# Designing a nanobody against a Dickeya GIY-YIG domain-containing protein

The target was a GIY-YIG domain-containing protein from Dickeya, possibly a single domain of it: MCKKAKFQPWINLTKRQDIAEKHLQGVYMIAMGDTAPADCHITNKSIIYIGETTNQTLGKRIRQFAVSAFNEKPGHSGGNTFRKNNKEEFGNVPETMLWVSVCPIPIDGICASAYIRYLERRQILKFVRAHDKLPRCNRK

The starting nanobody, numbered sequentially along its chain, was: QVQLQESGGGLVQAGGSLRLSCAASGNIADDPLMGWYRQAPGKEREFVAAIFNSGTANYADSVKGRFTISRDNAKNTVYLQMNSLKPEDTAVYYCASIVPSYWGQGTQVTVSS

A model of the two together, with the target as the first chain:
Amino acid sequence: MCKKAKFQPWINLTKRQDIAEKHLQGVYMIAMGDTAPADCHITNKSIIYIGETTNQTLGKRIRQFAVSAFNEKPGHSGGNTFRKNNKEEFGNVPETMLWVSVCPIPIDGICASAYIRYLERRQILKFVRAHDKLPRCNRK
Amino acid sequence: QVQLQESGGGLVQAGGSLRLSCAASGNIADDPLMGWYRQAPGKEREFVAAIFNSGTANYADSVKGRFTISRDNAKNTVYLQMNSLKPEDTAVYYCASIVPSYWGQGTQVTVSS
């Protein structure tokens, strides 16, 4: 059974250990700002990355983003893109300027991976319809 | 679609100052990161300065202490105050929203010795 996406309140990326339900799979989004974005809508223009995980927990995948973005470890394509853009365009902003919101998907069984990937694609489509652009750190 | 228009460029002698302005046709108050970039002839565009909507700013090492970025969200305007200008600052300067990403047309700054 598919569930409607509900994104949790923003948590600063440096406090990712505090993410509720981070042991689950699902969809997540990363935003940039010196304060948390005002809302958790997928069309918020502060969003720089929309991602999913189906083979790892949200907590582990988000840590991989942070490590790739700030510690030069390959392993997360969105994090690698952020690191390049941060050096070249964003002005080397620190991790404290990034925020994460998760949509945990507590569905088990054969269709869970397909549903999570569908949900991520649907969220990216909503963002693109609102802004005529991908999030800054999504390549597709 | 928001459009950005730079102004304030020109010719200035080394050691001089210029103030660039970037007027937006739409609301930039919730664009989290605005910035200035520059491109000299035959070179790639490079980062100069960026500012969050709260006023927190970041600078390229080559301009720290000489350039100041500011934003006035009520006027939909971003500024770049450039002091102690050097010939190597000569470039076309572009205003941009960095997040989300959109660009102005550029303004020429020429610093003569």

All structures and binding outcomes described here are computed predictions, untested by experiment.

## The contacts around target Lys45 and Phe90

The first variant combined D30N in CDR1, N58S in CDR2 and P100T in CDR3, and predicted binding was essentially unchanged. Binder Asp30 and Pro100 had both rested against Lys45 in a target loop. Asn30 only grazed that lysine, while Thr100 kept the contact and added a backbone hydrogen bond to target Lys133. Binder position 58 remained peripheral. Losses elsewhere, including the salt bridge from binder Asp31 to Lys45, may have offset the new bond. The starting sequence remained the working design.

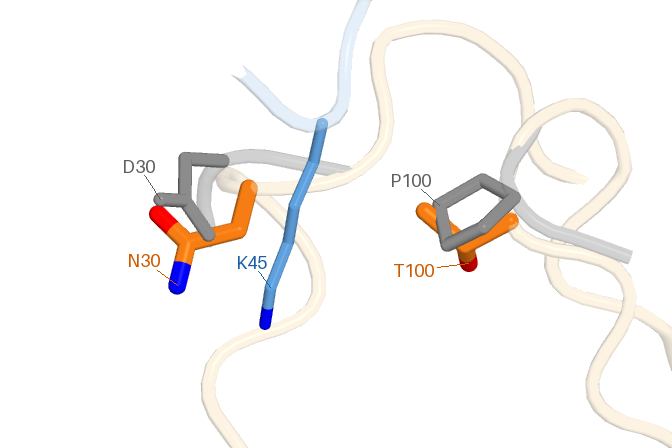
P100T and D30N are shown beside target Lys45, with old side chains in gray, new ones in orange and target residues in blue. In every panel, a dashed line is a polar contact in that particular model; a bond that most other predictions lack is treated as absent in the text.

With I98V alone, in CDR3, predicted binding was stronger. Both isoleucine and valine lay against Phe90 in a target helix and made a backbone hydrogen bond to target Arg136, so the contacts did not explain the gain. Valine, still branched and hydrophobic but one carbon smaller, may simply have fitted more easily. This variant became the working design.

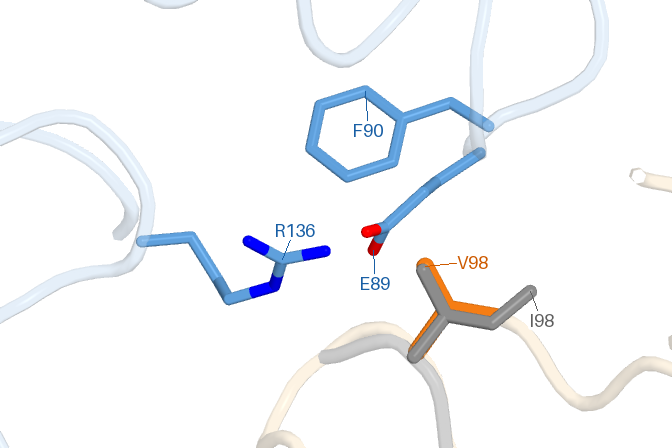
I98V is shown with target Glu89, Phe90 and Arg136.

## CDR2 and the neighboring loops

The CDR2 mutation F52Y left computed binding about level. Binder Phe52 had covered a patch formed by target Met32, Gly33, Asp34, Val93 and Met97. Tyrosine retained Val93 and Met97 and formed a hydrogen bond to the backbone of target Phe90, but gave up the rest. The polar bond apparently compensated for the lost packing and no more, and Phe52 was kept.

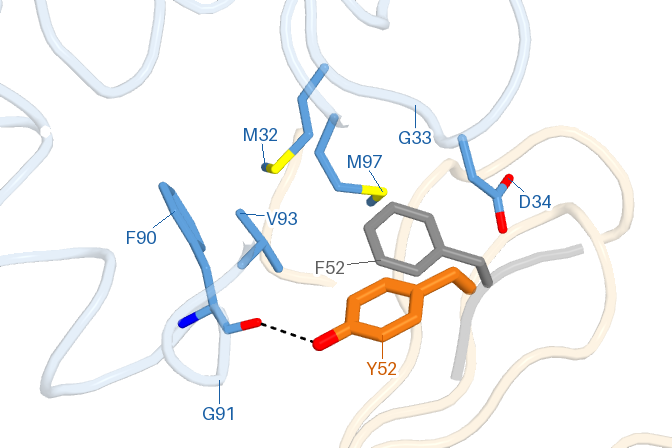
F52Y is shown among target Met32, Gly33, Asp34, Phe90, Val93 and Met97.

Pairing the reversion V98I with Y102P, both in CDR3, produced a large predicted loss. Ile98 still touched target Phe90 but lacked the backbone bond to Arg136. Farther away, binder Leu33 left target Met32, and binder Ser54 lost its backbone bond and packing with target Asp34, although nearby Thr56 gained a bond to that aspartate. Position 102 only brushed target Lys133 in either form. Because the loss exceeded the earlier gain from I98V, proline probably contributed, perhaps by constraining the CDR3 backbone. The variant was discarded.

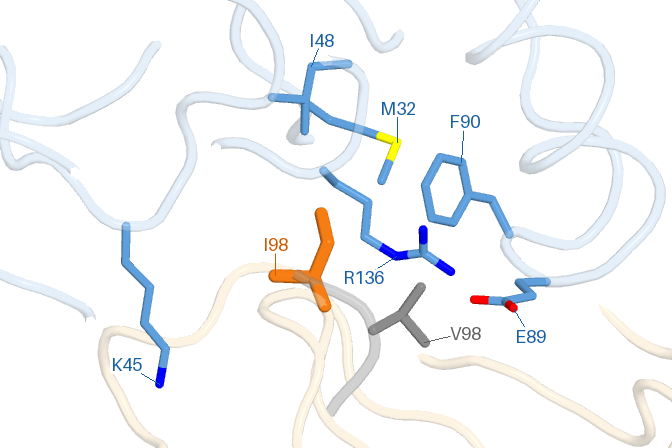
V98I is shown with target Met32, Lys45, Ile48, Glu89, Phe90 and Arg136.

N58T, in CDR2, made no appreciable difference to predicted binding. Asparagine and threonine, both small and polar, sat against target Gly91 alike, and a glycine offers little surface with which to distinguish them. The working design retained Asn58.

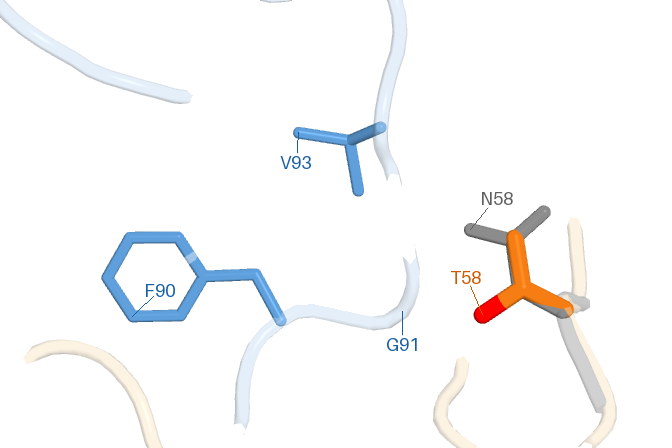
N58T is shown near target Phe90, Gly91 and Val93.

A variant carrying P32R in CDR1 with F52N and N58M in CDR2 was expected to be a far weaker binder. It could not be placed reliably on the target, so its contacts were unknown. Previously, binder Pro32 had met target Ser46, and Phe52 had covered the largely hydrophobic patch around target Met32. Losing either the rigid proline or the aromatic ring could plausibly have unsettled the interface, but the effects could not be separated. None of the mutations was kept.

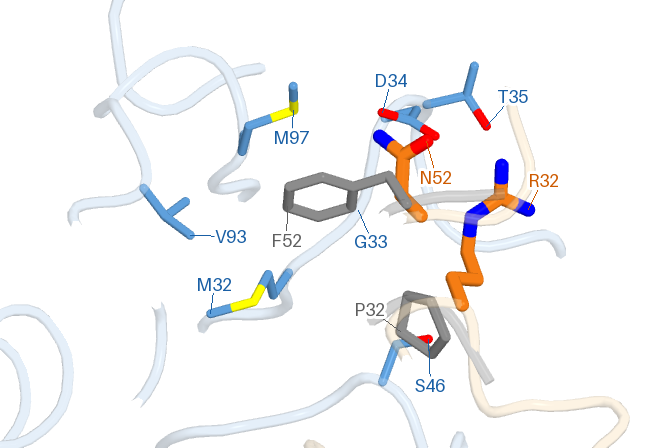
F52N and P32R are laid onto the earlier design's pose, near target Met32, Asp34, Ser46, Val93 and Met97.

The CDR2 pair F52L and S54D was computed to be strongly unfavorable, and again no dependable complex emerged. Binder Ser54 had hydrogen-bonded to target Asp34 through both backbone and side chain, so an aspartate there would probably have brought two negative charges together. Leucine at 52 stayed hydrophobic but lacked the broad face of phenylalanine. Either change might have been responsible, and both were dropped.

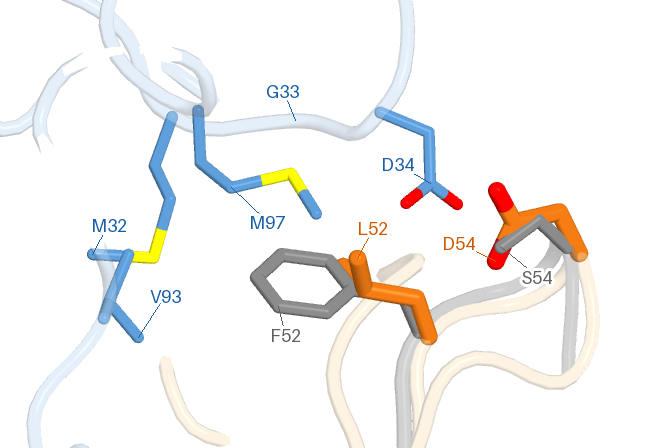
F52L and S54D are laid onto the earlier design's pose, beside target Met32, Gly33, Asp34, Val93 and Met97.

## CDR1 and the CDR3 contact with target Arg136

When D31Y and L33R in CDR1 were combined with S101E in CDR3, computed binding went up. At binder position 31, a salt bridge to target Lys45 gave way to packing by tyrosine, whose ring suits the long hydrocarbon stem of lysine. Leu33 had touched target Met32 and Phe90; Arg33 lay against Met32 and Val93 and hydrogen-bonded to the backbones of Phe90 and Gly91.

Binder Glu101 preserved the backbone bond to target Lys133 and added packing and a salt bridge with Arg136, though it also approached the like charge of target Glu89. This variant alone could not show which mutation mattered, and all three entered the working design.

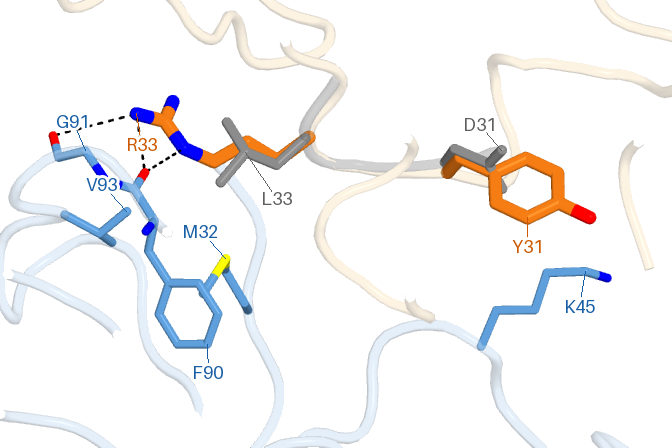
L33R and D31Y are shown with target Met32, Lys45, Phe90, Gly91 and Val93.

Y31G, P32N and E101I together made predicted binding much weaker. Binder Tyr31 and Pro32 had pressed against target Lys45 and Ser46, whereas glycine and asparagine only skimmed that loop. Ile101 kept the backbone bond to target Lys133 but no longer engaged Arg136. Binder Asn53 and Ser54 also lost backbone bonds to target Asp34, suggesting that a more flexible CDR1 might have disturbed its neighbor. The working design stood.

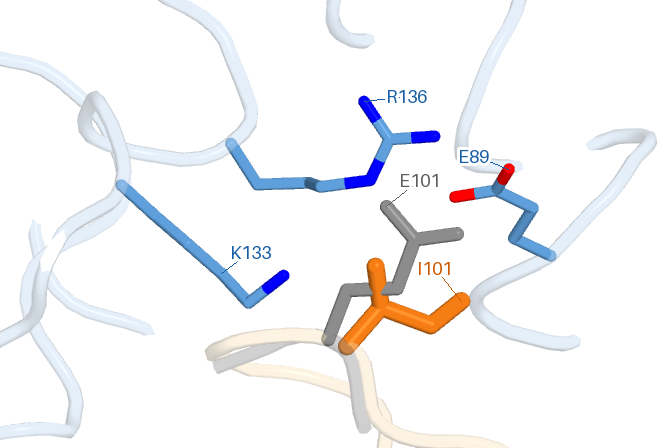
E101I is shown with target Glu89, Lys133 and Arg136.

The combination of R33L and E101A was computed to be roughly neutral. Leu33 returned to target Met32 and Phe90, without the hydrogen bonds of arginine. Ala101 lost the salt bridge to target Arg136 but still touched that residue, kept the bond to Lys133 and placed no charge near Glu89. Neither charged binder side chain therefore seemed essential, which pointed indirectly to Tyr31 as the source of the earlier gain. Arg33 and Glu101 stayed.

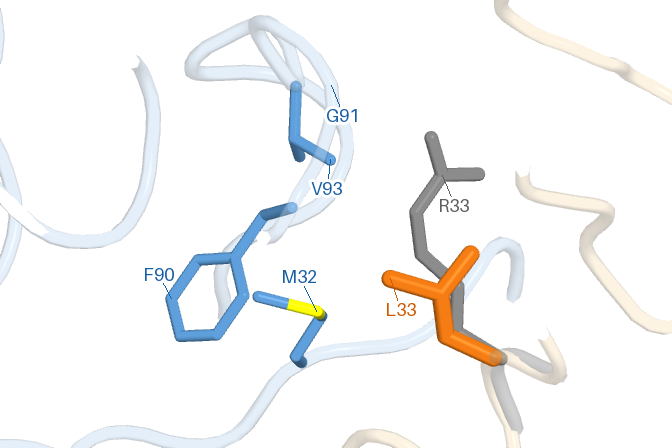
R33L is shown beside target Met32, Phe90, Gly91 and Val93.

## The target loops at Asp34 and Lys133

With S54R in CDR2 and Y102N in CDR3, predicted binding held steady. Arg54 kept the backbone bond to target Asp34 and lay along Asp34 and Thr35, but it lost the side-chain bond of serine and formed no salt bridge despite its opposite charge. Asn102 gave up the contact that Tyr102 had by then made with target Lys133, while binder Gln1 gained a bond to the backbone of target His131. These exchanges appeared to balance, and neither mutation was adopted.

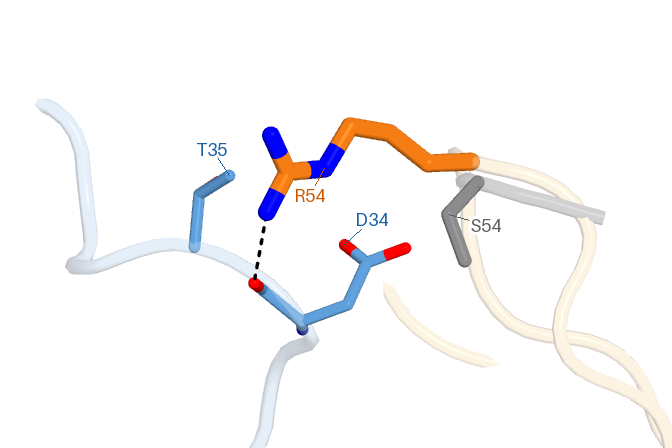
S54R is shown next to target Asp34 and Thr35.

The single reversion E101S brought neither a predicted gain nor a loss. Serine maintained the backbone bond to target Lys133 and the packing against Arg136, without the salt bridge. The attraction of glutamate to Arg136 may thus have been cancelled by repulsion from target Glu89, or by the cost of shedding water. The working design kept Glu101.

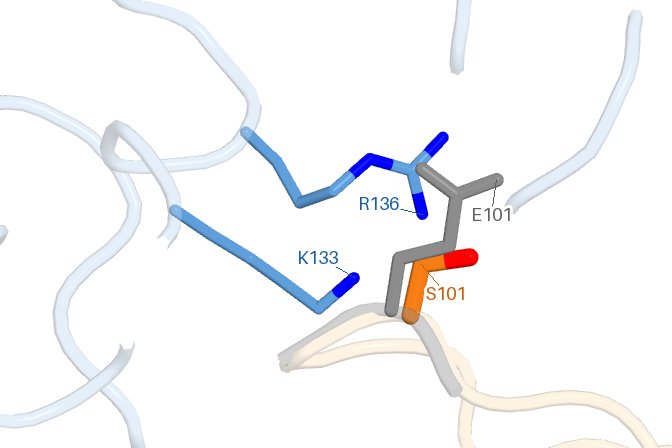
E101S is shown with target Lys133 and Arg136.

## The hydrophobic surfaces and the adjoining Lys45 loop

Computed binding fell sharply with P32L, S54G and V99F, one mutation in each CDR. Binder Val99 had nestled against target Ser46 and the strand residues Met32 and Ile48. Phe99 made only glancing contacts with target Lys45, Ser46 and Lys133, as though too bulky for the original site. Leu32 still met Ser46, and Gly54 retained only the backbone bond to target Asp34.

Other contacts shifted as well: binder Asp30 and Arg33 gained hydrogen bonds, but Tyr31 and framework Tyr37 lost their packing on target Lys45 and Glu89, respectively. V99F was a plausible cause, though it was not tested alone, and the variant was set aside.

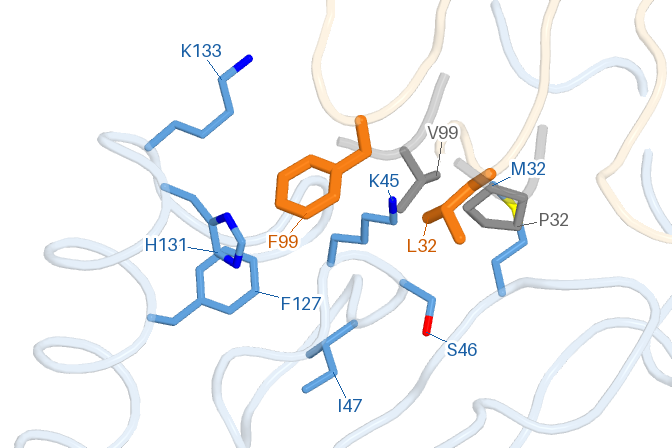
V99F and P32L are shown with target Met32, Lys45, Ser46, Ile47, Phe127, His131 and Lys133.

T56I in CDR2 and P100L in CDR3 gave a predicted gain. Binder Thr56 had scarcely reached target Met97, whereas isoleucine settled against its nonpolar side chain. Pro100 had touched only target Lys45; leucine extended to Lys133 and the helix residues Phe127 and His131 as well. Binder Asp30 also acquired a salt bridge to Lys45. Both mutations seemed to enlarge the hydrophobic contact, although their shares were unknown, and both joined the working design.

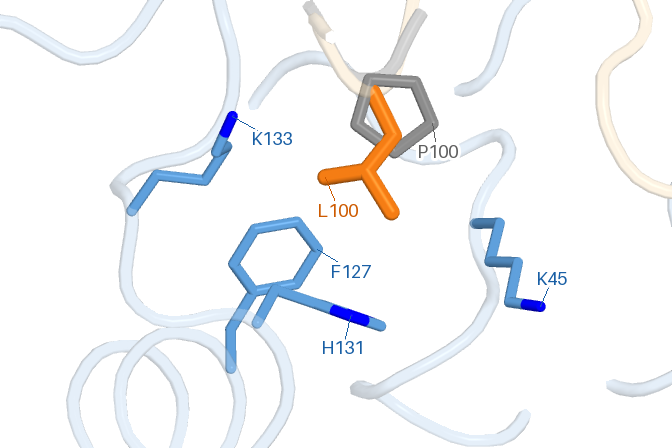
P100L is shown among target Lys45, Phe127, His131 and Lys133.

Y31D and R33L in CDR1, together with N53S in CDR2, were expected to yield a much weaker binder. Asp31 made no lasting contact, failing to recover its original salt bridge with target Lys45, which was engaged by binder Asn27 and Asp30. Leu33 touched target Phe90 but lacked arginine's hydrogen bond and its contact with Val93. Position 53 stayed at the fringe of target Asp34.

In CDR3, Val99 lost target Met32, and Leu100 lost target Phe127 and Lys133. Since R33L had been tolerated earlier, removal of Tyr31 was the likeliest explanation, though not an isolated one. The variant was not carried forward.

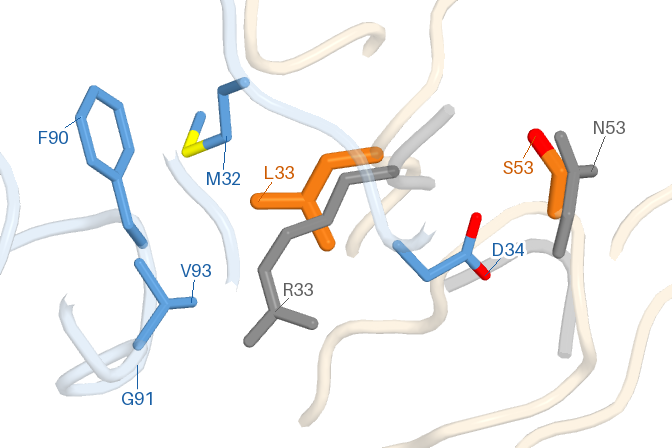
R33L and N53S are shown with target Met32, Asp34, Phe90, Gly91 and Val93.

## The interface as a whole

The best design carried D31Y, L33R, T56I, I98V, P100L and S101E. Its interface was modelled with confidence, and its predicted binding was far stronger than that of the starting nanobody.

Its sequence was: QVQLQESGGGLVQAGGSLRLSCAASGNIADYPRMGWYRQAPGKEREFVAAIFNSGIANYADSVKGRFTISRDNAKNTVYLQMNSLKPEDTAVYYCASVVLEYWGQGTQVTVSS

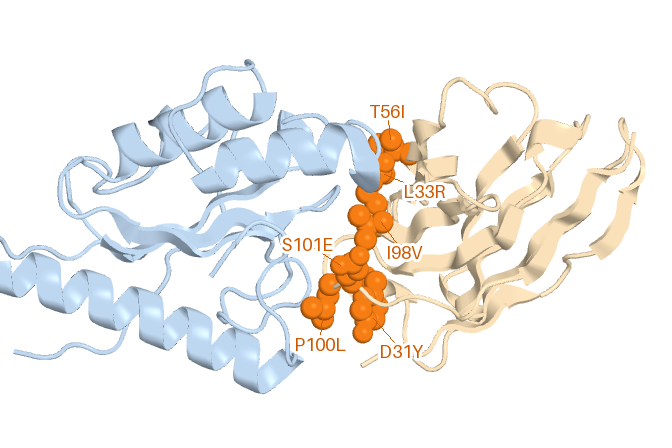
The final complex is shown with the target in pale blue, the binder in pale orange and the side chains that differ from the start as orange spheres.

The predictions favored closely fitted hydrophobic and aromatic side chains. In CDR3, these were compact valines at 98 and 99, against target Phe90, Met32 and Ile48, and a leucine at 100 reaching target Phe127 and His131. In CDR2, they were phenylalanine or tyrosine at 52 and isoleucine at 56, both meeting target Met97. In CDR1, Tyr31 and Pro32 covered target Lys45 and Ser46, supported by the salt bridge from binder Asp30. Framework Tyr37 and Phe47 met target Glu89 and Gly91 but were never varied.

Binder positions 33, 54, 58 and 101 accepted alternatives, at 54 and 101 perhaps because their backbone hydrogen bonds survived substitution. The predictions disfavored variants that removed the ring at 31 or 52, replaced Pro32, enlarged Val99, put an acid at 54 opposite target Asp34, or introduced proline at 102, although each of these cautions came from combined mutations.